# Substitutions in a nanobody against a KOW domain-containing protein

The nanobody covered a largely helical surface of its target, a eukaryotic KOW domain-containing protein, together with adjoining strands and loops. Hydrophobic and aromatic side chains lay there among serine and threonine hydroxyls. All structures and binding outcomes described here were computed, not measured.

Target sequence: MTKVNQSLHSSRRKSRKAHFSAPSSVRRTIMSAPLSKELREKYNVRSIPIRKDDEVTVVRGSNKGREGKVTSVYRLKYVIHIERVAKEKSNGQSVPIGVHPSKVVITKLKLDKDRENILERIKTGRENAAKKE

Starting nanobody: QVQLQESGGGVVGPGGSLRLACAFSGRSLSDFAVAWFRQTPGEERDFVAAINMFGGFTSYGDFVEGRFTITRDNAKNTVNLQMNFLKPEDTADYYCAAFDFSGDDGRTIYWGQGTQVTVSS

Folding the sequences together gives this model.
């Protein structure tokens, strides 16, 4: 007899592939990339949600070593497109390669007021986490 | 395969504190971003807190109002949610979710079983 309780019912099949439409704030948090060592020291921030016009280096995967500016951020698909990071089809067409931001390092930040606010929020969050330890 | 197990739920009086934990097995927590959600019967789930794969960026639902803190401990393979100044409105089933991007379709989500939090008025 399977006991019917909320966790069994709500965990429905260890639903690994159910199409869950996460809220935009969750998607932004997920779409984060680490900062370069220089930027981490400058801002006291280790990672930040990736943004169009950030400059990045791919550090993992088959495109490791490639550099470029982020041209598109697809939060629904959880990938970014990076300038000059594309594959060539046999017919010569160039098709952008989707890269998850966790596979890149930000080497230059696109700064504006929103980005500065985000940096301050991350700094505050680190301070709060340190107090809990 | 990764499995998530929540713990730390229970009954507490208003103003009290609880610490929820989401323990990962099978794979390293370092491969995932993690979020906590909560749900009351008959309602859609609410976003509570999220932490990126690297631990440096967090976000919270508006209702949290600075009372909760999400942290990750990769060495212990756990993500924790410290909940302070609890209110009756925080009564819900809390569950963690791990977001896996190892494939090109990029949206495999692993869910825990949930843990009940009850704040008696």
């Amino acid at each position: 007899m399977t006991k019917v309780n909320q966790s069994l019912h709500s965990s429905r099949r260890k639903s690994r592939k159910a199409h869950f439409s996460a809220p935009s704030s969750v998607r932004r948090t997920i779409m984060s990339a680490p900062l370069s060592k220089e930027l981490r020291e400058k801002y006291n921030v280790r990672s930040i949600p990736i943004r169009k016009d950030d400059e990045v280096t791919v550090v993992r995967g088959s495109n490791k070593g490639r550099e470029g500016k982020v041209t598109s951020v697809y939060r629904l698909k959880y990938v970014i497109h990076i300038e000059r990071v594309a594959k060539e089809k046999s017919n010569g067409q160039s098709v952008p390669i989707g890269v998850h931001p966790s596979k890149v390092v930000i080497t230059k930040l696109k700064l504006d007021k929103d980005r500065e606010n985000i940096l301050e929020r991350i700094k505050t969050g680190r301070e709060n986490a340190a107090k809990k330890e | 395969q990764v499995q998530l197990q929540e713990s730390g739920g229970g009954v507490v009086g208003p103003g009290g504190s609880l610490r929820l934990a989401c323990a990962f097995s099978g794979r390293s927590l370092s491969d995932f971003a993690v979020a906590w959600f909560r749900q009351t019967p008959g309602e859609e789930r609410d976003f509570v807190a999220a932490i990126n794969m690297f631990g440096g960026f967090t976000s919270y639902g508006d209702f949290v109002e600075g009372r909760f803190t999400i942290t990750r401990d990769n060495a212990k393979n756990t993500v924790n949610l410290q909940m302070n100044f609890l209110k009756p409105e925080d009564t819900a089933d809390y569950y963690c979710a791990a977001f896996d991007f190892s494939g090109d379709d990029g949206r495999t989500i692993y869910w825990g079983q949930g843990t009940q939090v009850t704040v008696s008025s």

Numbering runs sequentially along each chain, without an antibody scheme. The binder's CDR2 loop lay over target Thr29, Ser32 and Ser47, CDR3 met target Val26, Ile30 and Tyr78, and the framework reached target Phe20. Each variant was built on the running best, initially the starting nanobody.

## 1. R107P

Binder Arg107, in CDR3, rested against target Tyr78. When R107P was modeled, the stability of the complex was essentially unaffected, and the running best stood. The binder shifted, but proline still met Tyr78, suggesting that this contact needed no positive charge.

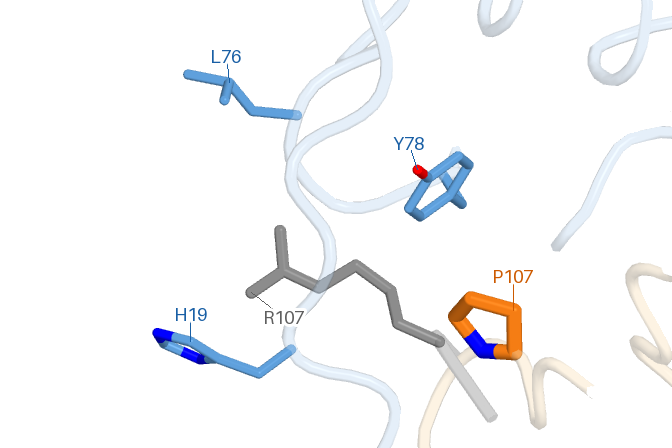
R107P, with the old side chain in gray, the new in orange, and target His19, Leu76 and Tyr78 in blue. Each close-up shows one of several predicted models, with close polar atoms joined by dashes; the text goes by what most predictions agree on, which may be fewer bonds.

## 2. I109T

Binder Ile109, in CDR3, contacted target Phe20. The I109T variant was predicted to be on par with the running best and was not kept. Threonine made no lasting contact, but in the shifted complex binder Phe47 reached target Pro23 and binder Ser59 hydrogen-bonded to the backbone of target Ser25, perhaps compensating.

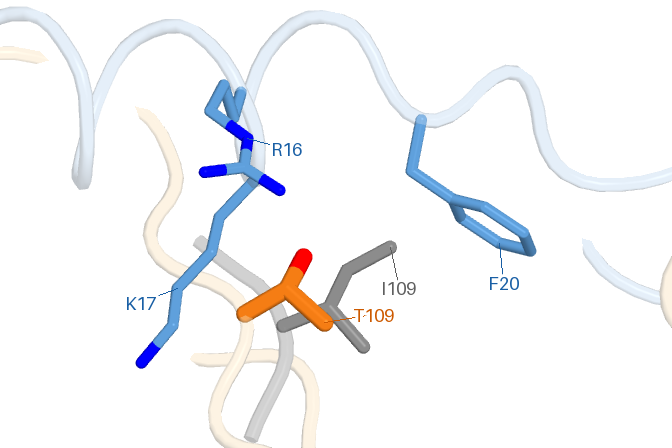
I109T beside target Arg16, Lys17 and Phe20.

## 3. F99V

Binder Phe99, in CDR3, lay against target Ala22, Val26 and Ile30. For F99V, binding was expected to fall sharply. No reliable arrangement of the complex emerged; valine was probably too short to cover this hydrophobic patch.

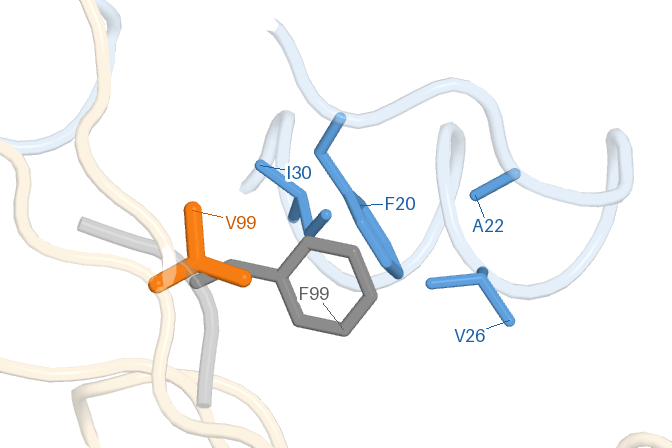
F99V with target Phe20, Ala22, Val26 and Ile30.

## 4. R107N

R107N put a neutral amide in place of the CDR3 arginine touching target Tyr78. It was predicted to be neutral for binding and was not retained. Asparagine preserved the contact as the binder moved, again implying a tolerant position.

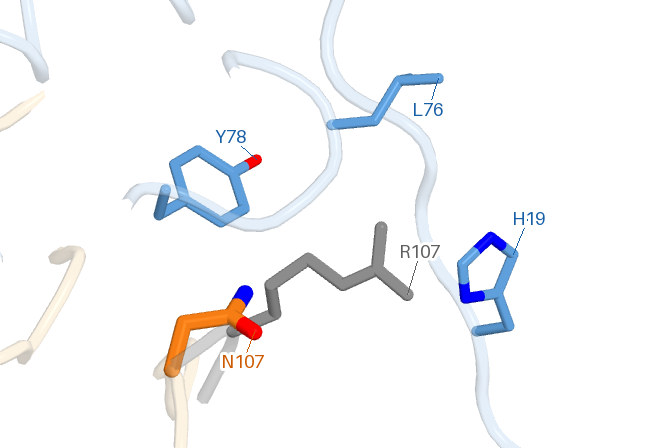
R107N near target His19, Leu76 and Tyr78.

## 5. A50Y

Binder Ala50, in CDR2, sat against target Thr29. When A50Y was modeled, the complex was strongly destabilized. The binder could not be placed with confidence, plausibly because a phenol ring did not fit where a methyl group had been.

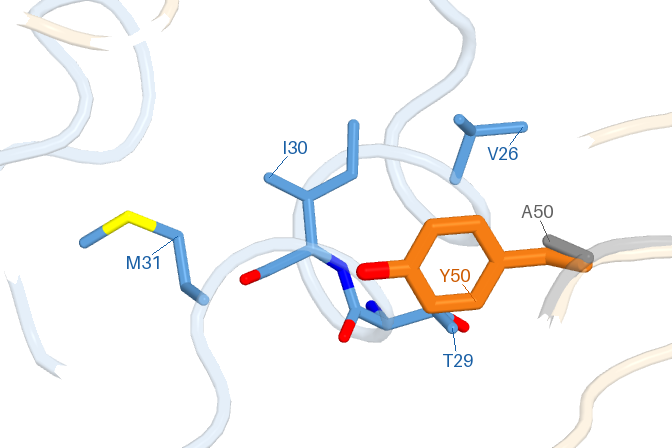
A50Y laid onto the earlier design's pose, with target Val26, Thr29, Ile30 and Met31.

## 6. F99I

F99I replaced the CDR3 ring that contacted target Ala22, Val26 and Ile30. The variant was predicted to bind far more loosely than the running best, and its geometry was uncertain. Together with valine, isoleucine suggested that hydrophobicity was insufficient here without the reach or flat face of a ring.

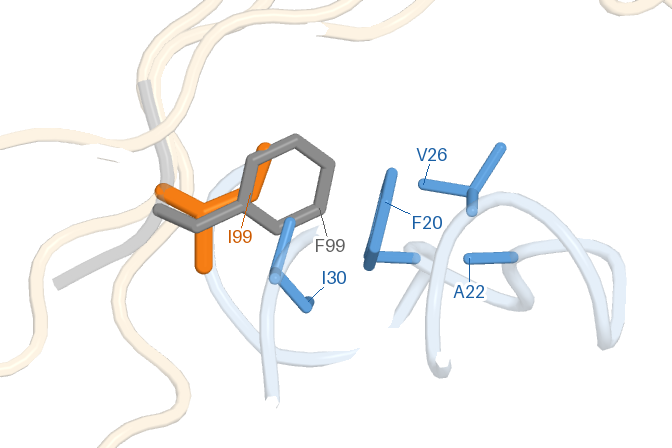
F99I among target Phe20, Ala22, Val26 and Ile30.

## 7. I51N

Binder Ile51, in CDR2, only grazed target Thr29. For I51N, the model expected binding to fall. Asparagine was equally peripheral, but the interface rearranged: binder Ala33 left target Ile30, binder Phe54 left target Ala33, and binder Asn52 lost its hydrogen bond to target Ser32. New contacts from binder Phe37 and Phe57 apparently did not compensate. Isoleucine may have supported the loop from within.

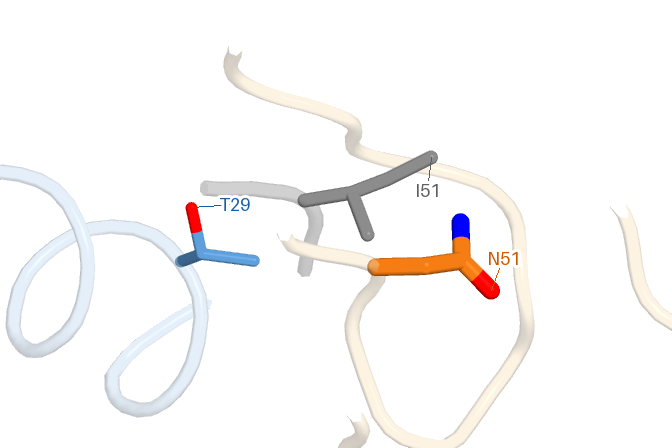
I51N beside target Thr29.

## 8. N52Q/T108W

Binder Asn52, in CDR2, contacted target Thr29 and Ser32 and hydrogen-bonded to Ser32 and Ser47; binder Thr108, in CDR3, had no consistent partner. Applied together, N52Q/T108W was predicted to be highly detrimental to binding. No dependable structure resulted. The longer glutamine may have misaligned the hydrogen bonds, although its effect could not be separated from that of tryptophan.

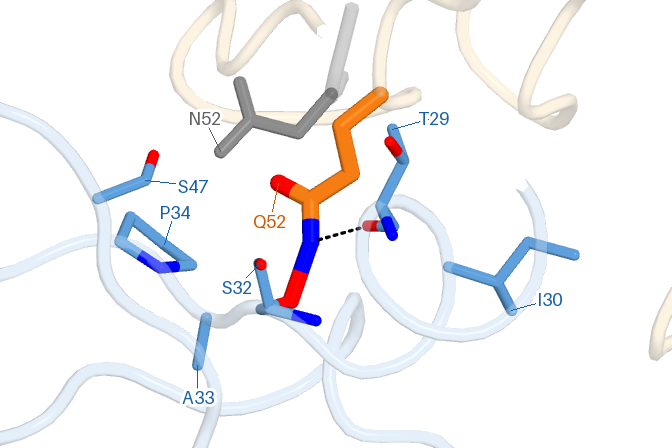
N52Q with target Thr29, Ser32 and Ser47 among its surroundings.

## 9. I51H/F54Y

In CDR2, Ile51 brushed target Thr29, while Phe54 covered target Ala33, Pro34, Ser47 and Ser102. When I51H/F54Y was modeled, the complex was greatly destabilized, leaving its contacts unresolved. Histidine might have disturbed the loop, the added hydroxyl might have crowded the target, or both.

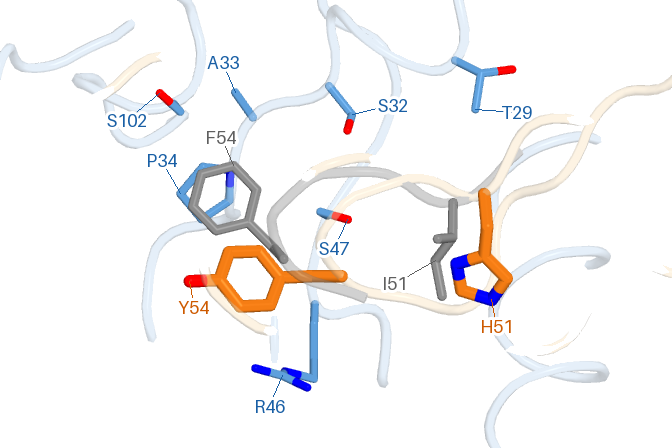
I51H/F54Y with target residues including Thr29, Pro34, Ser47 and Ser102.

## 10. N52T

N52T altered only the CDR2 asparagine that bridged target Ser32 and Ser47. Predicted binding was much looser than for the running best, with no trustworthy placement of the binder. Threonine's short, branched side chain probably could not reach both serines.

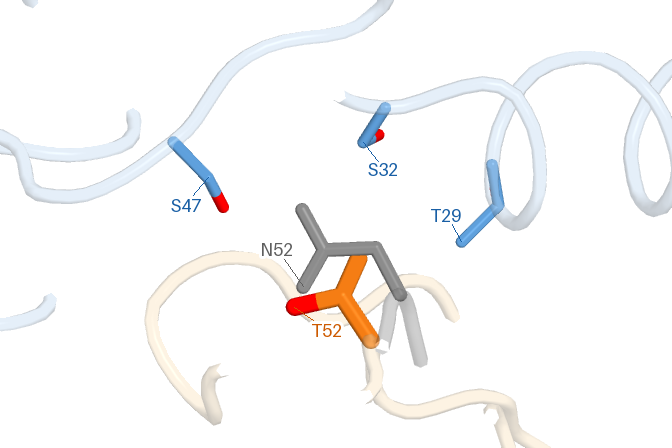
N52T facing target Thr29, Ser32 and Ser47.

## 11. F57H

Binder Phe57, in CDR2, lay among target Thr29, Pro49, Ile118, Arg121 and Ile122. For F57H, binding was expected to drop steeply. The model settled on no convincing complex; a smaller, more polar ring presumably suited this largely nonpolar site poorly.

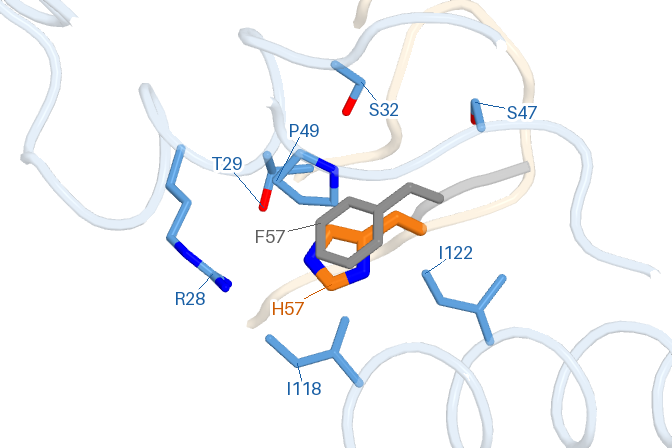
F57H with target residues including Thr29, Pro49, Ile118 and Ile122.

## 12. F54R

F54R replaced the CDR2 ring covering target Ala33, Pro34, Ser47 and Ser102. In this binder, it was predicted to be detrimental to binding. Arginine kept the Pro34 contact and hydrogen-bonded to the Ser102 backbone, but lay against target Arg60. Repulsion between the like charges may have outweighed the contacts gained elsewhere as the binder shifted.

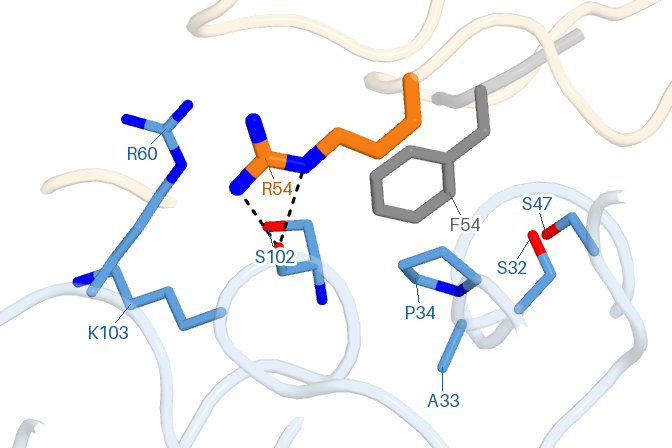
F54R with target residues including Pro34, Arg60 and Ser102.

## 13. A35K/F57Y

Binder Ala35, in CDR1, skimmed target Val26, and binder Phe57 occupied the site around target Pro49 and Ile122. When A35K/F57Y was modeled, the complex was severely destabilized. Its structure remained uncertain. Burying either the lysine charge or the tyrosine hydroxyl could have been costly, but neither was tested alone.

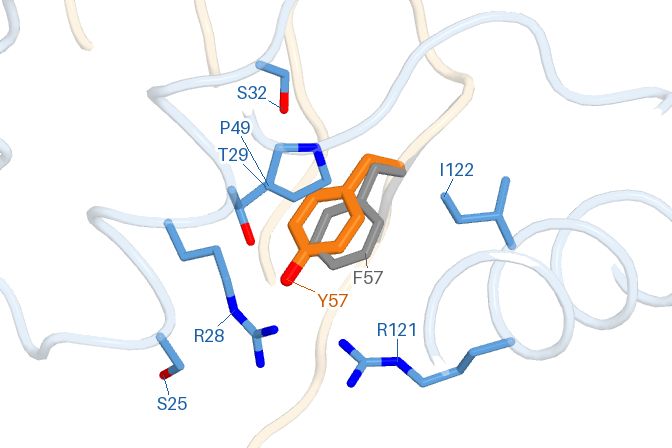
F57Y laid onto the earlier design's pose, near target Thr29, Pro49, Arg121 and Ile122.

## 14. F54I/I109V

This pair reduced CDR2 Phe54, on the patch around target Pro34, and CDR3 Ile109, on target Phe20. The variant was predicted to bind more loosely than the running best. After a shift, Ile54 retained only target Pro34 and Val109 merely brushed target Lys17, although binder Phe57 gained a backbone hydrogen bond to target Ser47. Losing the ring was a plausible cost, but the substitutions were not separated.

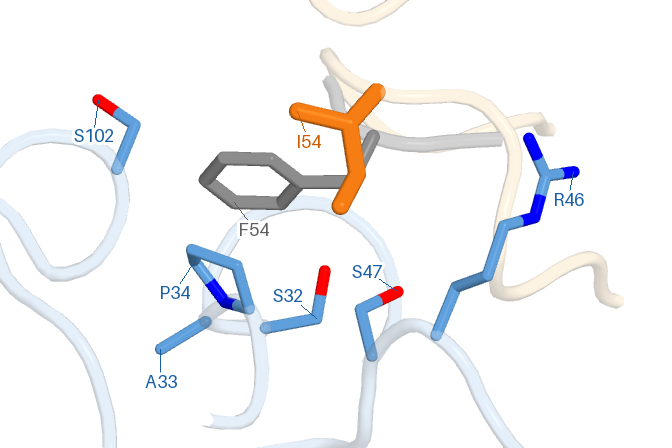
F54I near target Ala33, Pro34, Ser47 and Ser102.

## 15. F99W

F99W enlarged the CDR3 ring resting on target Ala22, Val26 and Ile30. The model expected binding to rise, and the variant became the running best. With the binder repositioned, tryptophan gave up Ala22, kept Val26 and Ile30, reached target Phe20 and Tyr78, and hydrogen-bonded to Tyr78. The indole apparently offered the breadth that valine and isoleucine lacked, along with a hydrogen-bond donor.

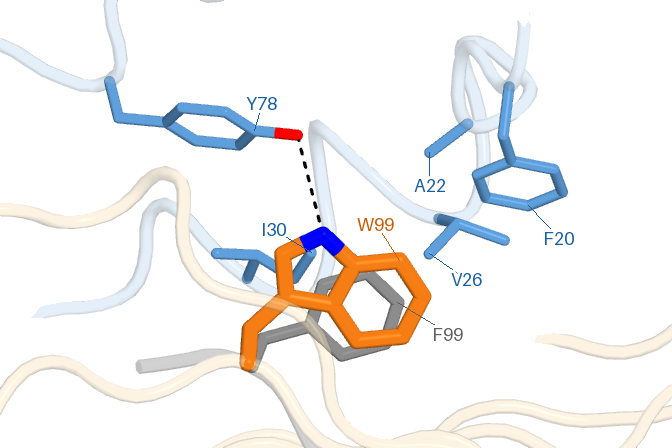
F99W among target Phe20, Ala22, Val26, Ile30 and Tyr78.

## 16. N52D

In the F99W background, binder Asn52 still touched target Thr29 and bridged Ser32 and Ser47. Applied to this binder, N52D was predicted to be beneficial for binding and was carried forward. Aspartate preserved those interactions, and the backbone of binder Gly56 gained a hydrogen bond to target Ser47. Binder Phe54 lost contact with target Ser32, and binder Thr58 lost its backbone bond to target Arg121. Unlike glutamine or threonine, aspartate retains asparagine's shape, and its carboxylate may have accepted the serine hydrogen bonds more strongly.

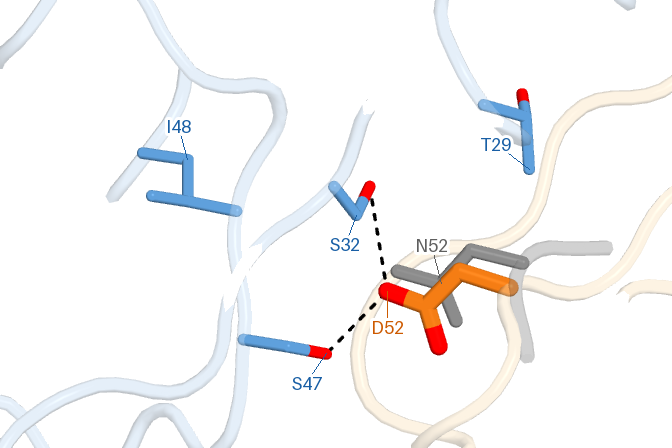
N52D beside target Thr29, Ser32, Ser47 and Ile48.

## 17. G103S/T108E

Neither Gly103 nor Thr108, both in CDR3, consistently touched the target. When G103S/T108E was modeled, the complex was about as stable as before, and the pair was not kept. Ser103 only grazed target Lys103 and Glu108 found no regular partner, so both probably lay too far out to matter.

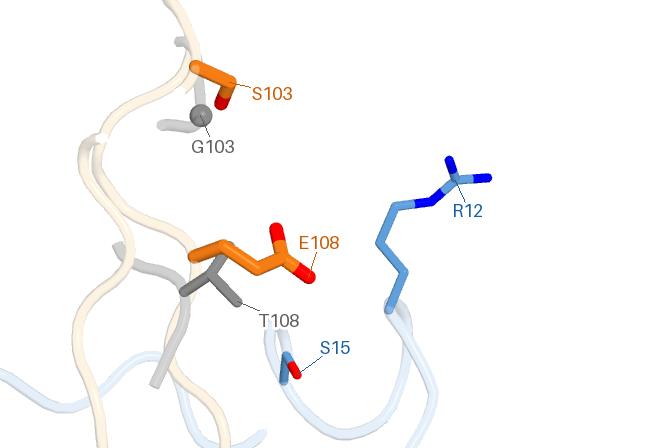
G103S/T108E with target Arg12 and Ser15.

## 18. L29A/R107Y

In the running best, CDR1 Leu29 made no persistent target contact, and CDR3 Arg107 now only brushed target His19. The L29A/R107Y variant was predicted to bind more tightly and became the running best. Binder Ala29 remained outside the interface, while Tyr107 lay against target Tyr78. This aromatic pairing, unavailable to proline or asparagine, could explain the gain, but an indirect contribution from L29A could not be excluded.

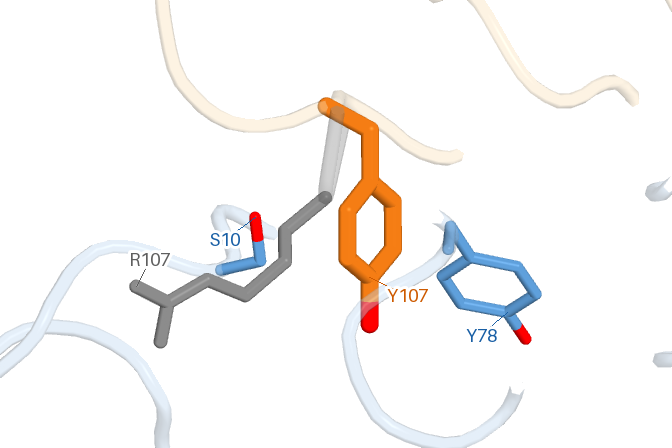
R107Y with target Ser10 and Tyr78, the old binder laid onto the new pose.

## The resulting design and the target's preferences

The best design overall carried L29A/N52D/F99W/R107Y. It was predicted to bind far better than the starting nanobody, with a confidently modeled interface.

Final nanobody: QVQLQESGGGVVGPGGSLRLACAFSGRSASDFAVAWFRQTPGEERDFVAAIDMFGGFTSYGDFVEGRFTITRDNAKNTVNLQMNFLKPEDTADYYCAAWDFSGDDGYTIYWGQGTQVTVSS

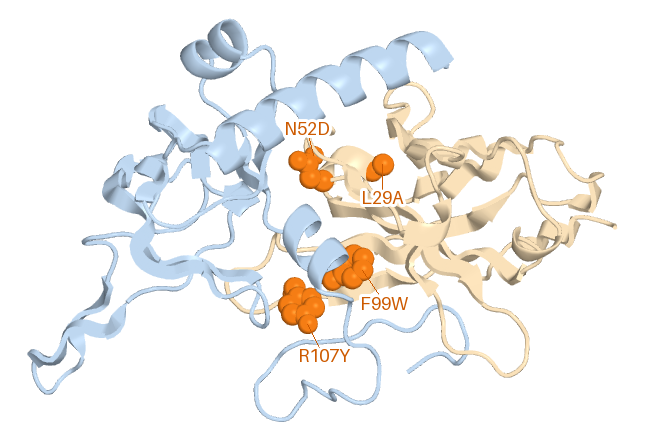
The whole final complex, with the target in pale blue, the binder in pale orange and the side chains that differ from the start as orange spheres.

The predictions favored aromatic contacts around a precisely fitted polar center. Binder position 99 did best with a broad ring, tryptophan, spanning target Phe20, Val26, Ile30 and Tyr78. Position 52 called for a short hydrogen-bonding side chain shaped like asparagine, preferably aspartate, between target Ser32 and Ser47. Phenylalanine remained the preferred residue at 54, over target Pro34, and at 57, against target Pro49 and Ile122. Tyrosine at 107 was favored in combination with L29A. Binder Phe101 and the framework's Phe37, Phe47 and Trp111 added further aromatic contacts but were never varied.

The predictions disfavored branched aliphatic residues at 99, bulk at 50, polar replacements at 51 and 57, altered side-chain shape at 52, and a positive charge at 54 near target Arg60. Modest polar substitutions at the peripheral binder positions 103, 108 and 109 made little computed difference.